Interviewer: The target is a surface-adhesin protein E-like domain-containing protein from Comamonadaceae: MSPLRNALLAALLMAAQAHAQTDEEWLTIHGFPEDKAGDVVQINPTQIPWQNQFTMEVRVSRSTPRSSYRKHPYRSFKGVAVIDCSTQKGWYLSLNYYGEPAWQGPVTGREEYKENEAPVTFTGMPGEPARKLITASCKKR

The starting nanobody, numbered sequentially like the target, is: EVQLVESGGGVVQPGGSLRLSCVASRINFEDRDWAWYRQTPGNQRDWLATILSFGITFYADSVKGRFTVSRDNAKNTVYLQMNSLRPEDTALYYCRDETRGYWGQGTLVTVSS

Computed backbone of the complex, before any changes:
Amino acid sequence: MSPLRNALLAALLMAAQAHAQTDEEWLTIHGFPEDKAGDVVQINPTQIPWQNQFTMEVRVSRSTPRSSYRKHPYRSFKGVAVIDCSTQKGWYLSLNYYGEPAWQGPVTGREEYKENEAPVTFTGMPGEPARKLITASCKKR
Amino acid sequence: EVQLVESGGGVVQPGGSLRLSCVASRINFEDRDWAWYRQTPGNQRDWLATILSFGITFYADSVKGRFTVSRDNAKNTVYLQMNSLRPEDTALYYCRDETRGYWGQGTLVTVSS
């Protein structure tokens, strides 16, 4: 009884840890996620239908402080983008902003945007990660 | 075509001061975040200071209290006032349009006796 109980308890702890890791699946499309001094772009690759288009979760950590579209300072943000494959463009619906890199600390601002108000461009990052994201996301359409 | 031109670099003794300027053309200057970086041979560019479009400033720990970033929207110019200069401040200094990712060509600062 005791050896079987110990093995079962260890298996439950391992399953809980694996479950927590798989619930936060972020695909890195730019940068190195452990480098808090660099630019990082990550997406949740799950596409969710939205008004004849789709949305996906996006998060960005910037190497330096920047202004949000509505003039809040930030170092990182995460939220939801719309991808429109007919125009090959994306824009944000809503973003939560952080004063710290790597989405750490409290949300310091929340912004919601109208269509095309806040384009997905990842400006200042080499290698055109926004174009690569949109092209790859739209190949199955 | 966007052009960013840094100036004001030169040779200065330790403890001295310099003021760098970065003049931007063909750009909507006042809606941008502006930053200064520096680079020594064999190293990556180091971020020094940022001034946001609405005037808030941020500094790297290595220059906080010695360097001041400012902007003059009427002249499309970003400044870096460098005080209490040290030999380790010797570098090529760049301005950057942080909003769009454009770089200047740099101005050399040499701190030596």

Designer: All structures and effects on binding here are computed, not measured.

Interviewer: What happens with the nanobody edits p.Phe54Leu, p.Glu98Asp and p.Arg100Lys?

Designer: The trio outperforms the start in silico and becomes the working design. In CDR3, Asp98 keeps glutamate's hydrogen bonds to target Thr64 and Arg66, adding packing and a salt bridge with that arginine. Lys100 only grazes the target, as arginine did. In CDR2, Leu54 retains only target Lys71 from phenylalanine's broader footprint, and Ile56 replaces Phe58 against target Pro73. The new charge pair may explain the gain, but no edit is isolated.

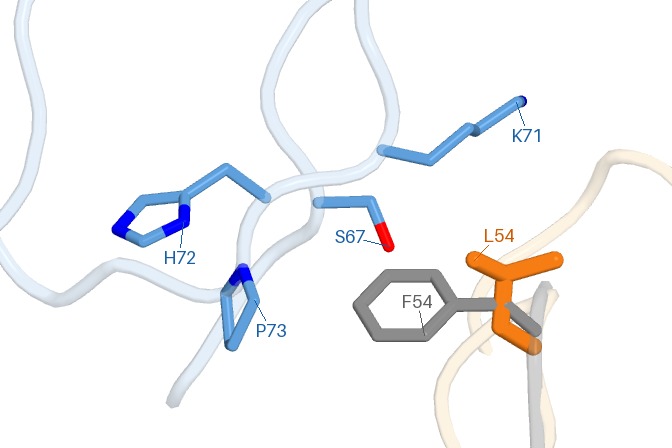
Binder p.Phe54Leu, old side chain gray and new orange, with target Ser67, Lys71, His72 and Pro73 in blue. Dashes in these pictures mark polar contacts in a single prediction; the text counts only contacts that most of the models share.

Interviewer: How about p.Glu30Ser, p.Asp98Tyr and p.Lys100Ser?

Designer: They are computed to be strongly unfavorable, with no reliable binding pose. Binder Glu30 has no steady contact to lose, whereas tyrosine removes the charge that pairs with target Arg66, a plausible cause.

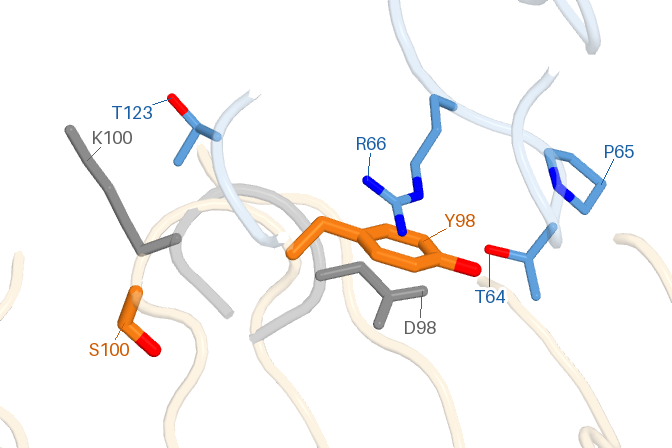
Binder p.Asp98Tyr and p.Lys100Ser, overlaid on the earlier pose, with target Thr64, Arg66 and Thr123.

Interviewer: And p.Asp31Gly, p.Leu52Phe and p.Asp98Thr?

Designer: This round underperforms badly in silico, and the nanobody cannot be placed confidently. Threonine cannot keep the salt bridge, and phenylalanine may crowd the spot where binder Leu52 rests against target Arg66 and Pro73.

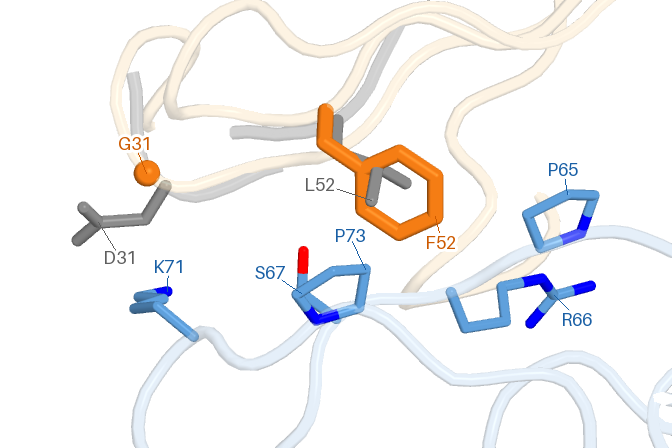
Binder p.Leu52Phe and p.Asp31Gly, overlaid on the earlier pose, with target Arg66, Lys71 and Pro73.

Interviewer: What does p.Asp31Thr do alone?

Designer: It is computed to be highly unfavorable. Both side chains at this CDR1 position merely brush target Lys71, so the contacts don't explain it. Aspartate might offer longer-range attraction to the lysine.

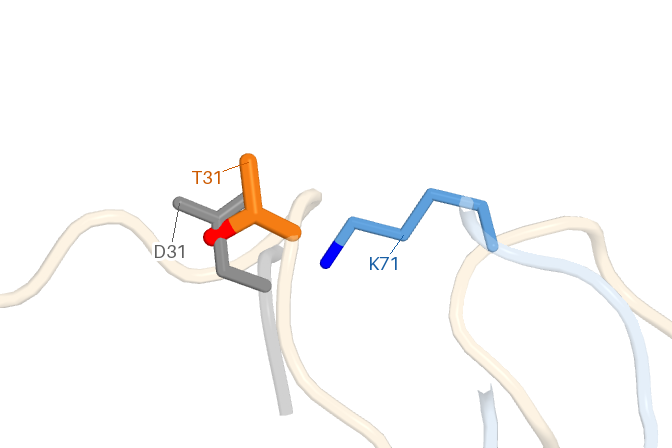
Binder p.Asp31Thr beside target Lys71.

Interviewer: And p.Phe58Val?

Designer: It underperforms the working design by a wide margin in silico. Valine still meets target Pro65, but binder Asp98 stops packing against target Arg66. Aromatic rings sit well against proline, and this one may steady the neighboring contacts.

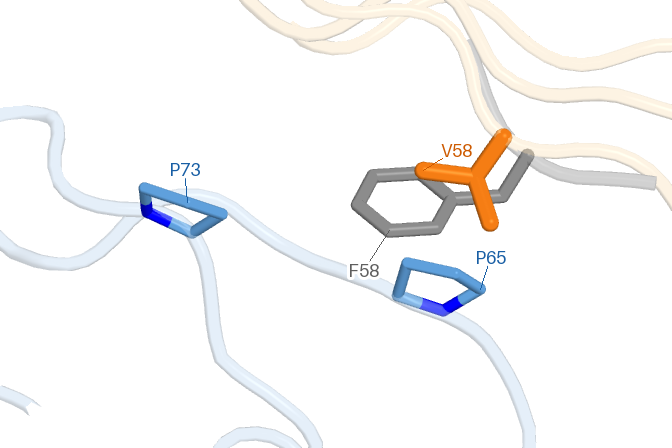
Binder p.Phe58Val with target Pro65 and Pro73.

Interviewer: What about p.Gly101Phe, in CDR3?

Designer: The computed effect is very unfavorable. Glycine only skims target Gly124, while the ring lies against target Arg66, Thr123 and Gly124, and binder Asp31 gains a backbone hydrogen bond to target Lys71. However, binder Arg96 loses its hydrogen bond to target Gly124, and binder Asp33 its packing against target Arg66. The bulk seems to displace more useful interactions.

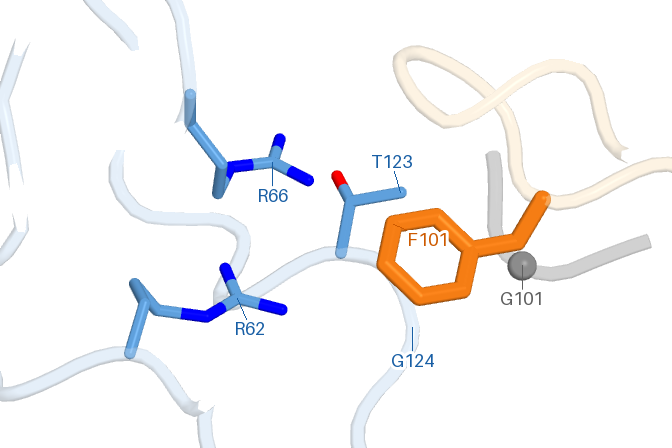
Binder p.Gly101Phe with target Arg62, Arg66, Thr123 and Gly124.

Interviewer: How does p.Leu52Asp fare?

Designer: It underperforms severely in silico, leaving no trustworthy pose. Although target Arg66 is positive, leucine packs against it and target Pro73, so this spot probably needs a nonpolar surface more than an opposite charge.

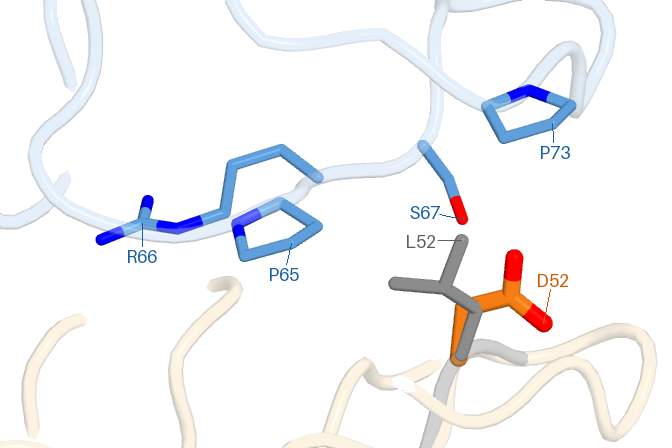
Binder p.Leu52Asp, overlaid on the earlier pose, with target Arg66 and Pro73.

Interviewer: And next door, p.Ser53Gln?

Designer: That edit is computed to be favorable and joins the working design. Serine hydrogen-bonds to target Ser67; glutamine bonds to it through its own backbone and also packs against it. Binder Phe58 regains target Pro73 too. The longer side chain may help CDR2 sit more snugly.

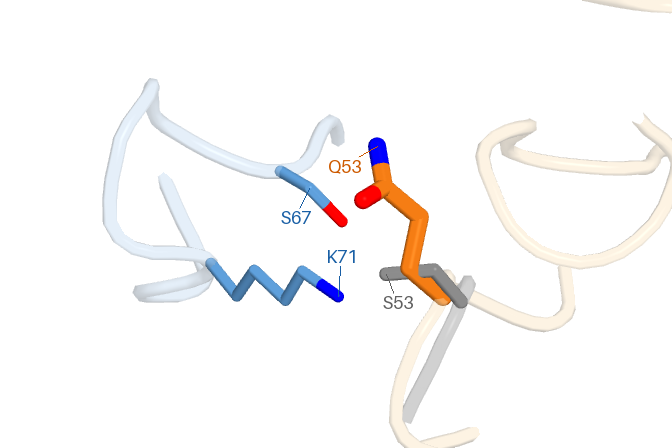
Binder p.Ser53Gln with target Ser67 and Lys71.

Interviewer: What comes of p.Asp33Gln, p.Leu54Thr and p.Asp98Trp?

Designer: They greatly underperform the new working design in silico, and the pose is uncertain. Asp33, in CDR1, hydrogen-bonds to the side chain and backbone of target Ser67. Replacing it along with binder Asp98 removes both acids touching target Arg66, which probably hurts.

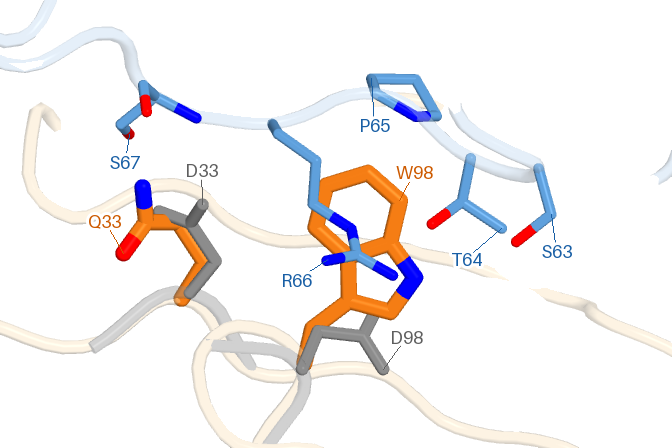
Binder p.Asp98Trp and p.Asp33Gln, overlaid on the earlier pose, with target Thr64, Arg66 and Ser67.

Interviewer: What about p.Phe58Gln?

Designer: It is computed to be sharply unfavorable, with no dependable placement. A flexible polar amide is presumably a poor substitute for a ring lying against target Pro65 and Pro73.

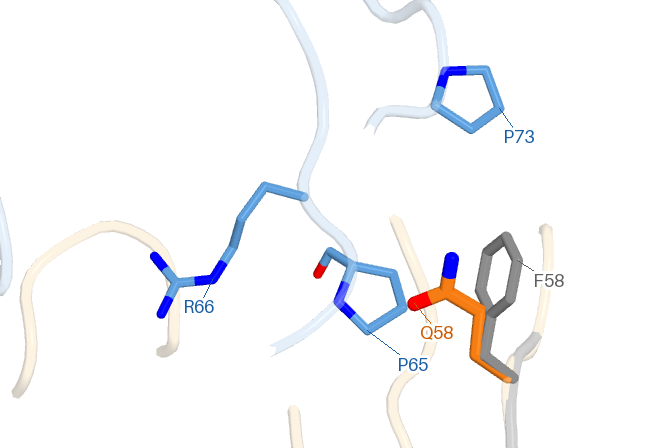
Binder p.Phe58Gln, overlaid on the earlier pose, with target Pro65 and Pro73.

Interviewer: Suppose p.Leu52Phe, p.Phe58Val and p.Lys100Arg come together?

Designer: In silico they underperform heavily, and no convincing pose emerges. Two binder side chains covering target Pro73 change shape, as does binder Lys100, which now rests against target Thr123. Valine's earlier result makes it a suspect.

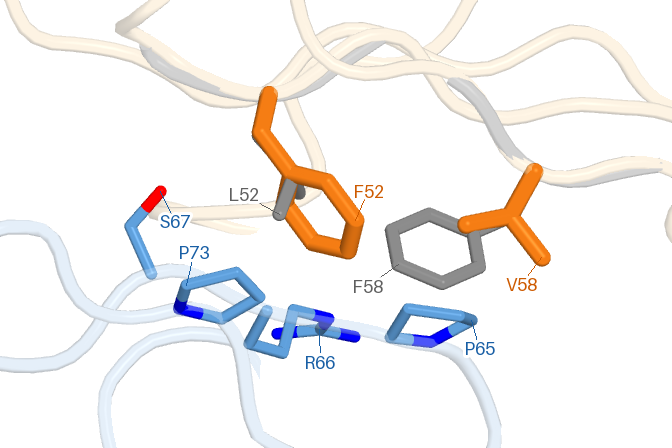
Binder p.Leu52Phe and p.Phe58Val, overlaid on the earlier pose, with target Pro65, Arg66 and Pro73.

Interviewer: And p.Asp33Ser, p.Asp98Tyr and p.Thr99Ser?

Designer: This set is computed to be very unfavorable, its pose unresolved. Binder Thr99 makes only glancing contact, so losing the aspartates around target Arg66 is the likelier cause.

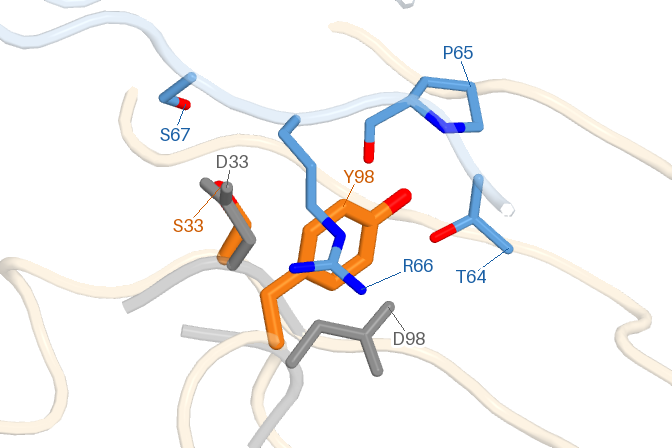
Binder p.Asp98Tyr and p.Asp33Ser, overlaid on the earlier pose, with target Thr64, Arg66 and Ser67.

Interviewer: How do p.Gln53Pro, p.Phe58Thr and p.Lys100Arg compare?

Designer: They underperform by a long way in silico, without a credible pose. Proline could disturb the backbone hydrogen bond to target Ser67, and threonine offers the target's prolines much less surface than phenylalanine.

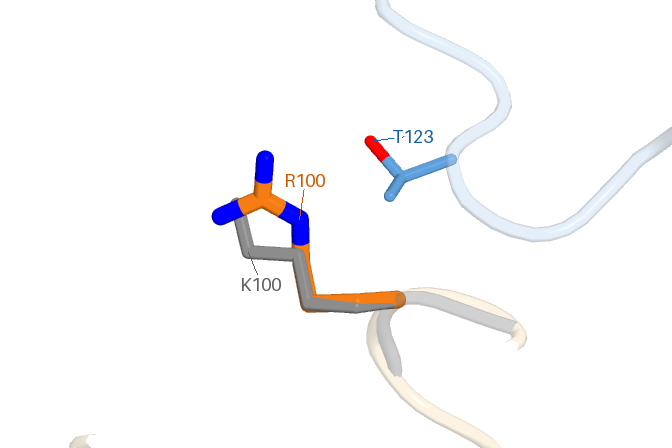
Binder p.Lys100Arg, overlaid on the earlier pose, with target Thr123.

Interviewer: What of p.Asp31Trp, p.Thr50Phe and p.Lys100His?

Designer: The computed result is strongly unfavorable, with no settled placement. Binder Asp31 lightly touches target Lys71, as binder Thr50 does target Thr64 and Pro65. Such light contact may not mean there is room for large rings.

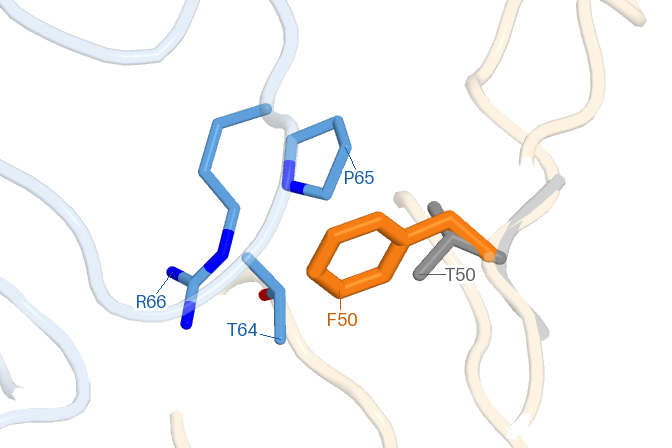
Binder p.Thr50Phe, overlaid on the earlier pose, with target Thr64, Pro65 and Arg66.

Interviewer: And p.Arg96Ser, p.Thr99Ile and p.Gly101Ser?

Designer: This round underperforms steeply in silico and gives no reliable pose. Binder Arg96 sits near the like-charged target Arg66, but it also hydrogen-bonds to the backbone of target Gly124. Losing that bond may outweigh any relief from repulsion, though the other edits could contribute.

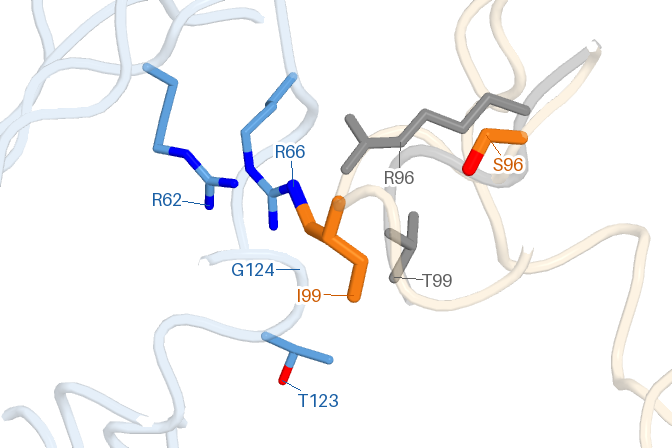
Binder p.Thr99Ile and p.Arg96Ser with target Arg62, Arg66, Thr123 and Gly124.

Interviewer: What happens with p.Asp33Gly, p.Leu52Ile and p.Leu54Asp?

Designer: Together they are computed to be highly unfavorable, and the arrangement is uncertain. Glycine has no side chain to bond with target Ser67, and isoleucine may fit differently against target Pro73. Any attraction between binder Asp54 and target Lys71 appears insufficient to compensate.

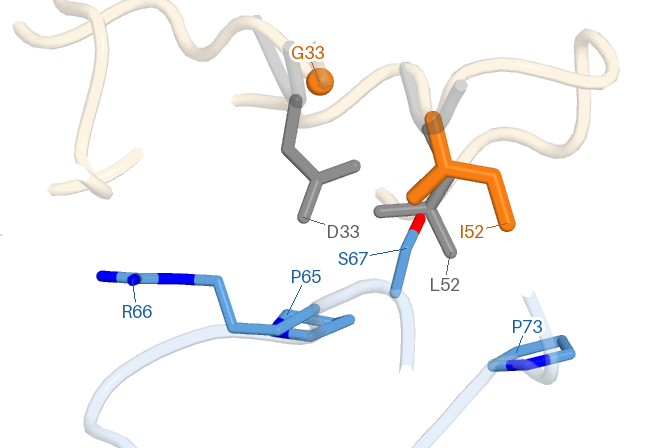
Binder p.Leu52Ile and p.Asp33Gly, overlaid on the earlier pose, with target Arg66, Ser67 and Pro73.

Interviewer: How about p.Phe58Ile, p.Asp98Asn and p.Gly101Ala?

Designer: They underperform badly in silico, with no clear pose. Asparagine keeps aspartate's shape but lacks the charge for target Arg66. The ring against the target's prolines also goes, and alanine adds bulk near target Gly124, so the causes can't be separated.

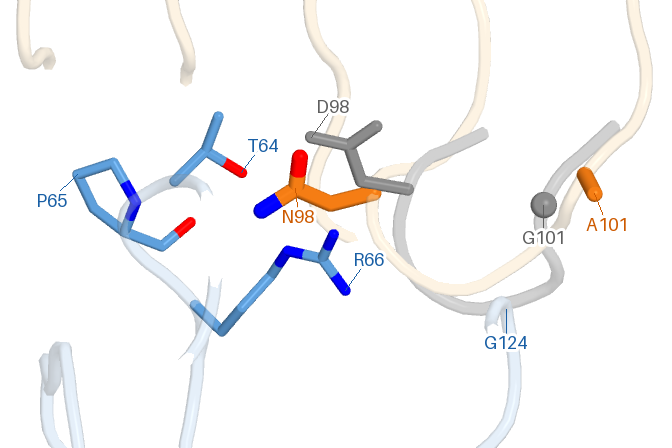
Binder p.Asp98Asn and p.Gly101Ala, overlaid on the earlier pose, with target Thr64, Arg66 and Gly124.

Interviewer: And p.Asp31Trp, p.Phe58His and p.Asp98Glu?

Designer: These are computed to be severely unfavorable, again without a dependable pose. Glutamate keeps the charge, though it makes no salt bridge with target Arg66 in the starting design. Losing the acid near target Lys71 and putting a more polar ring against the prolines may also matter.

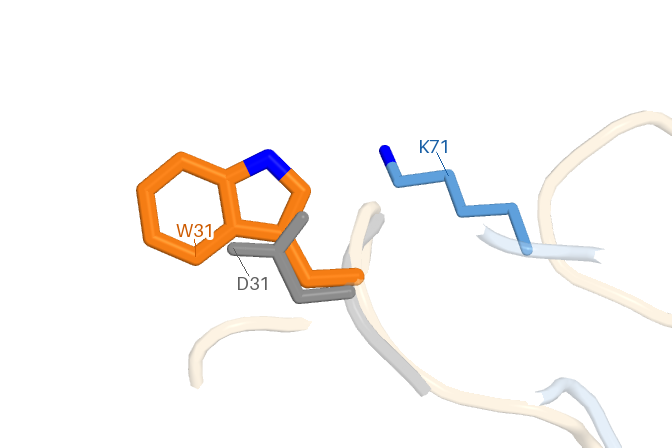
Binder p.Asp31Trp, overlaid on the earlier pose, with target Lys71.

Interviewer: Which design comes out best overall?

Designer: The one carrying p.Ser53Gln, p.Phe54Leu, p.Glu98Asp and p.Arg100Lys, which far outperforms the start in silico and has a confidently predicted interface: EVQLVESGGGVVQPGGSLRLSCVASRINFEDRDWAWYRQTPGNQRDWLATILQLGITFYADSVKGRFTVSRDNAKNTVYLQMNSLRPEDTALYYCRDDTKGYWGQGTLVTVSS

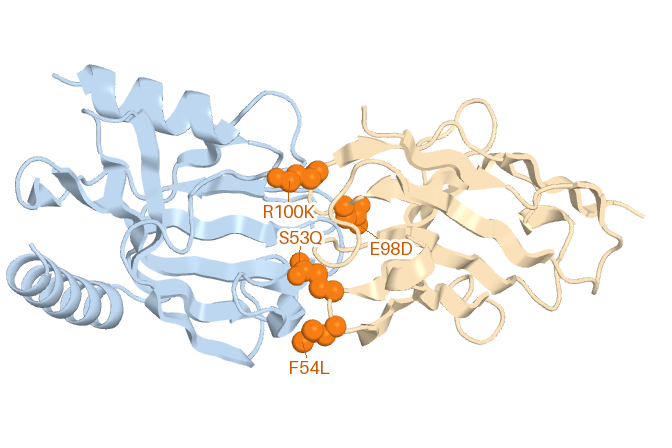
The whole final complex, target pale blue and binder pale orange, with side chains that differ from the start as orange spheres.

Interviewer: So what does this target want from a binder?

Designer: The predictions favor short acids around target Arg66: binder Asp98 for the salt bridge and a hydrogen bond to target Thr64, and binder Asp33 for hydrogen bonds to target Ser67. They also favor nonpolar cover over target Pro65 and Pro73, supplied by the binder's framework Trp47 and its CDR2 Leu52, Ile56 and aromatic Phe58.

Around that core, binder Gln53 suits target Ser67, and binder Leu54, Arg96 and Lys100 meet target Lys71, Gly124 and Thr123, respectively.

Single edits argue against threonine at binder position 31, aspartate at 52, valine or glutamine at 58, and a bulky ring at 101. Replacing binder Asp33 or Asp98 also looks costly in the predictions, though that evidence comes only from combined edits.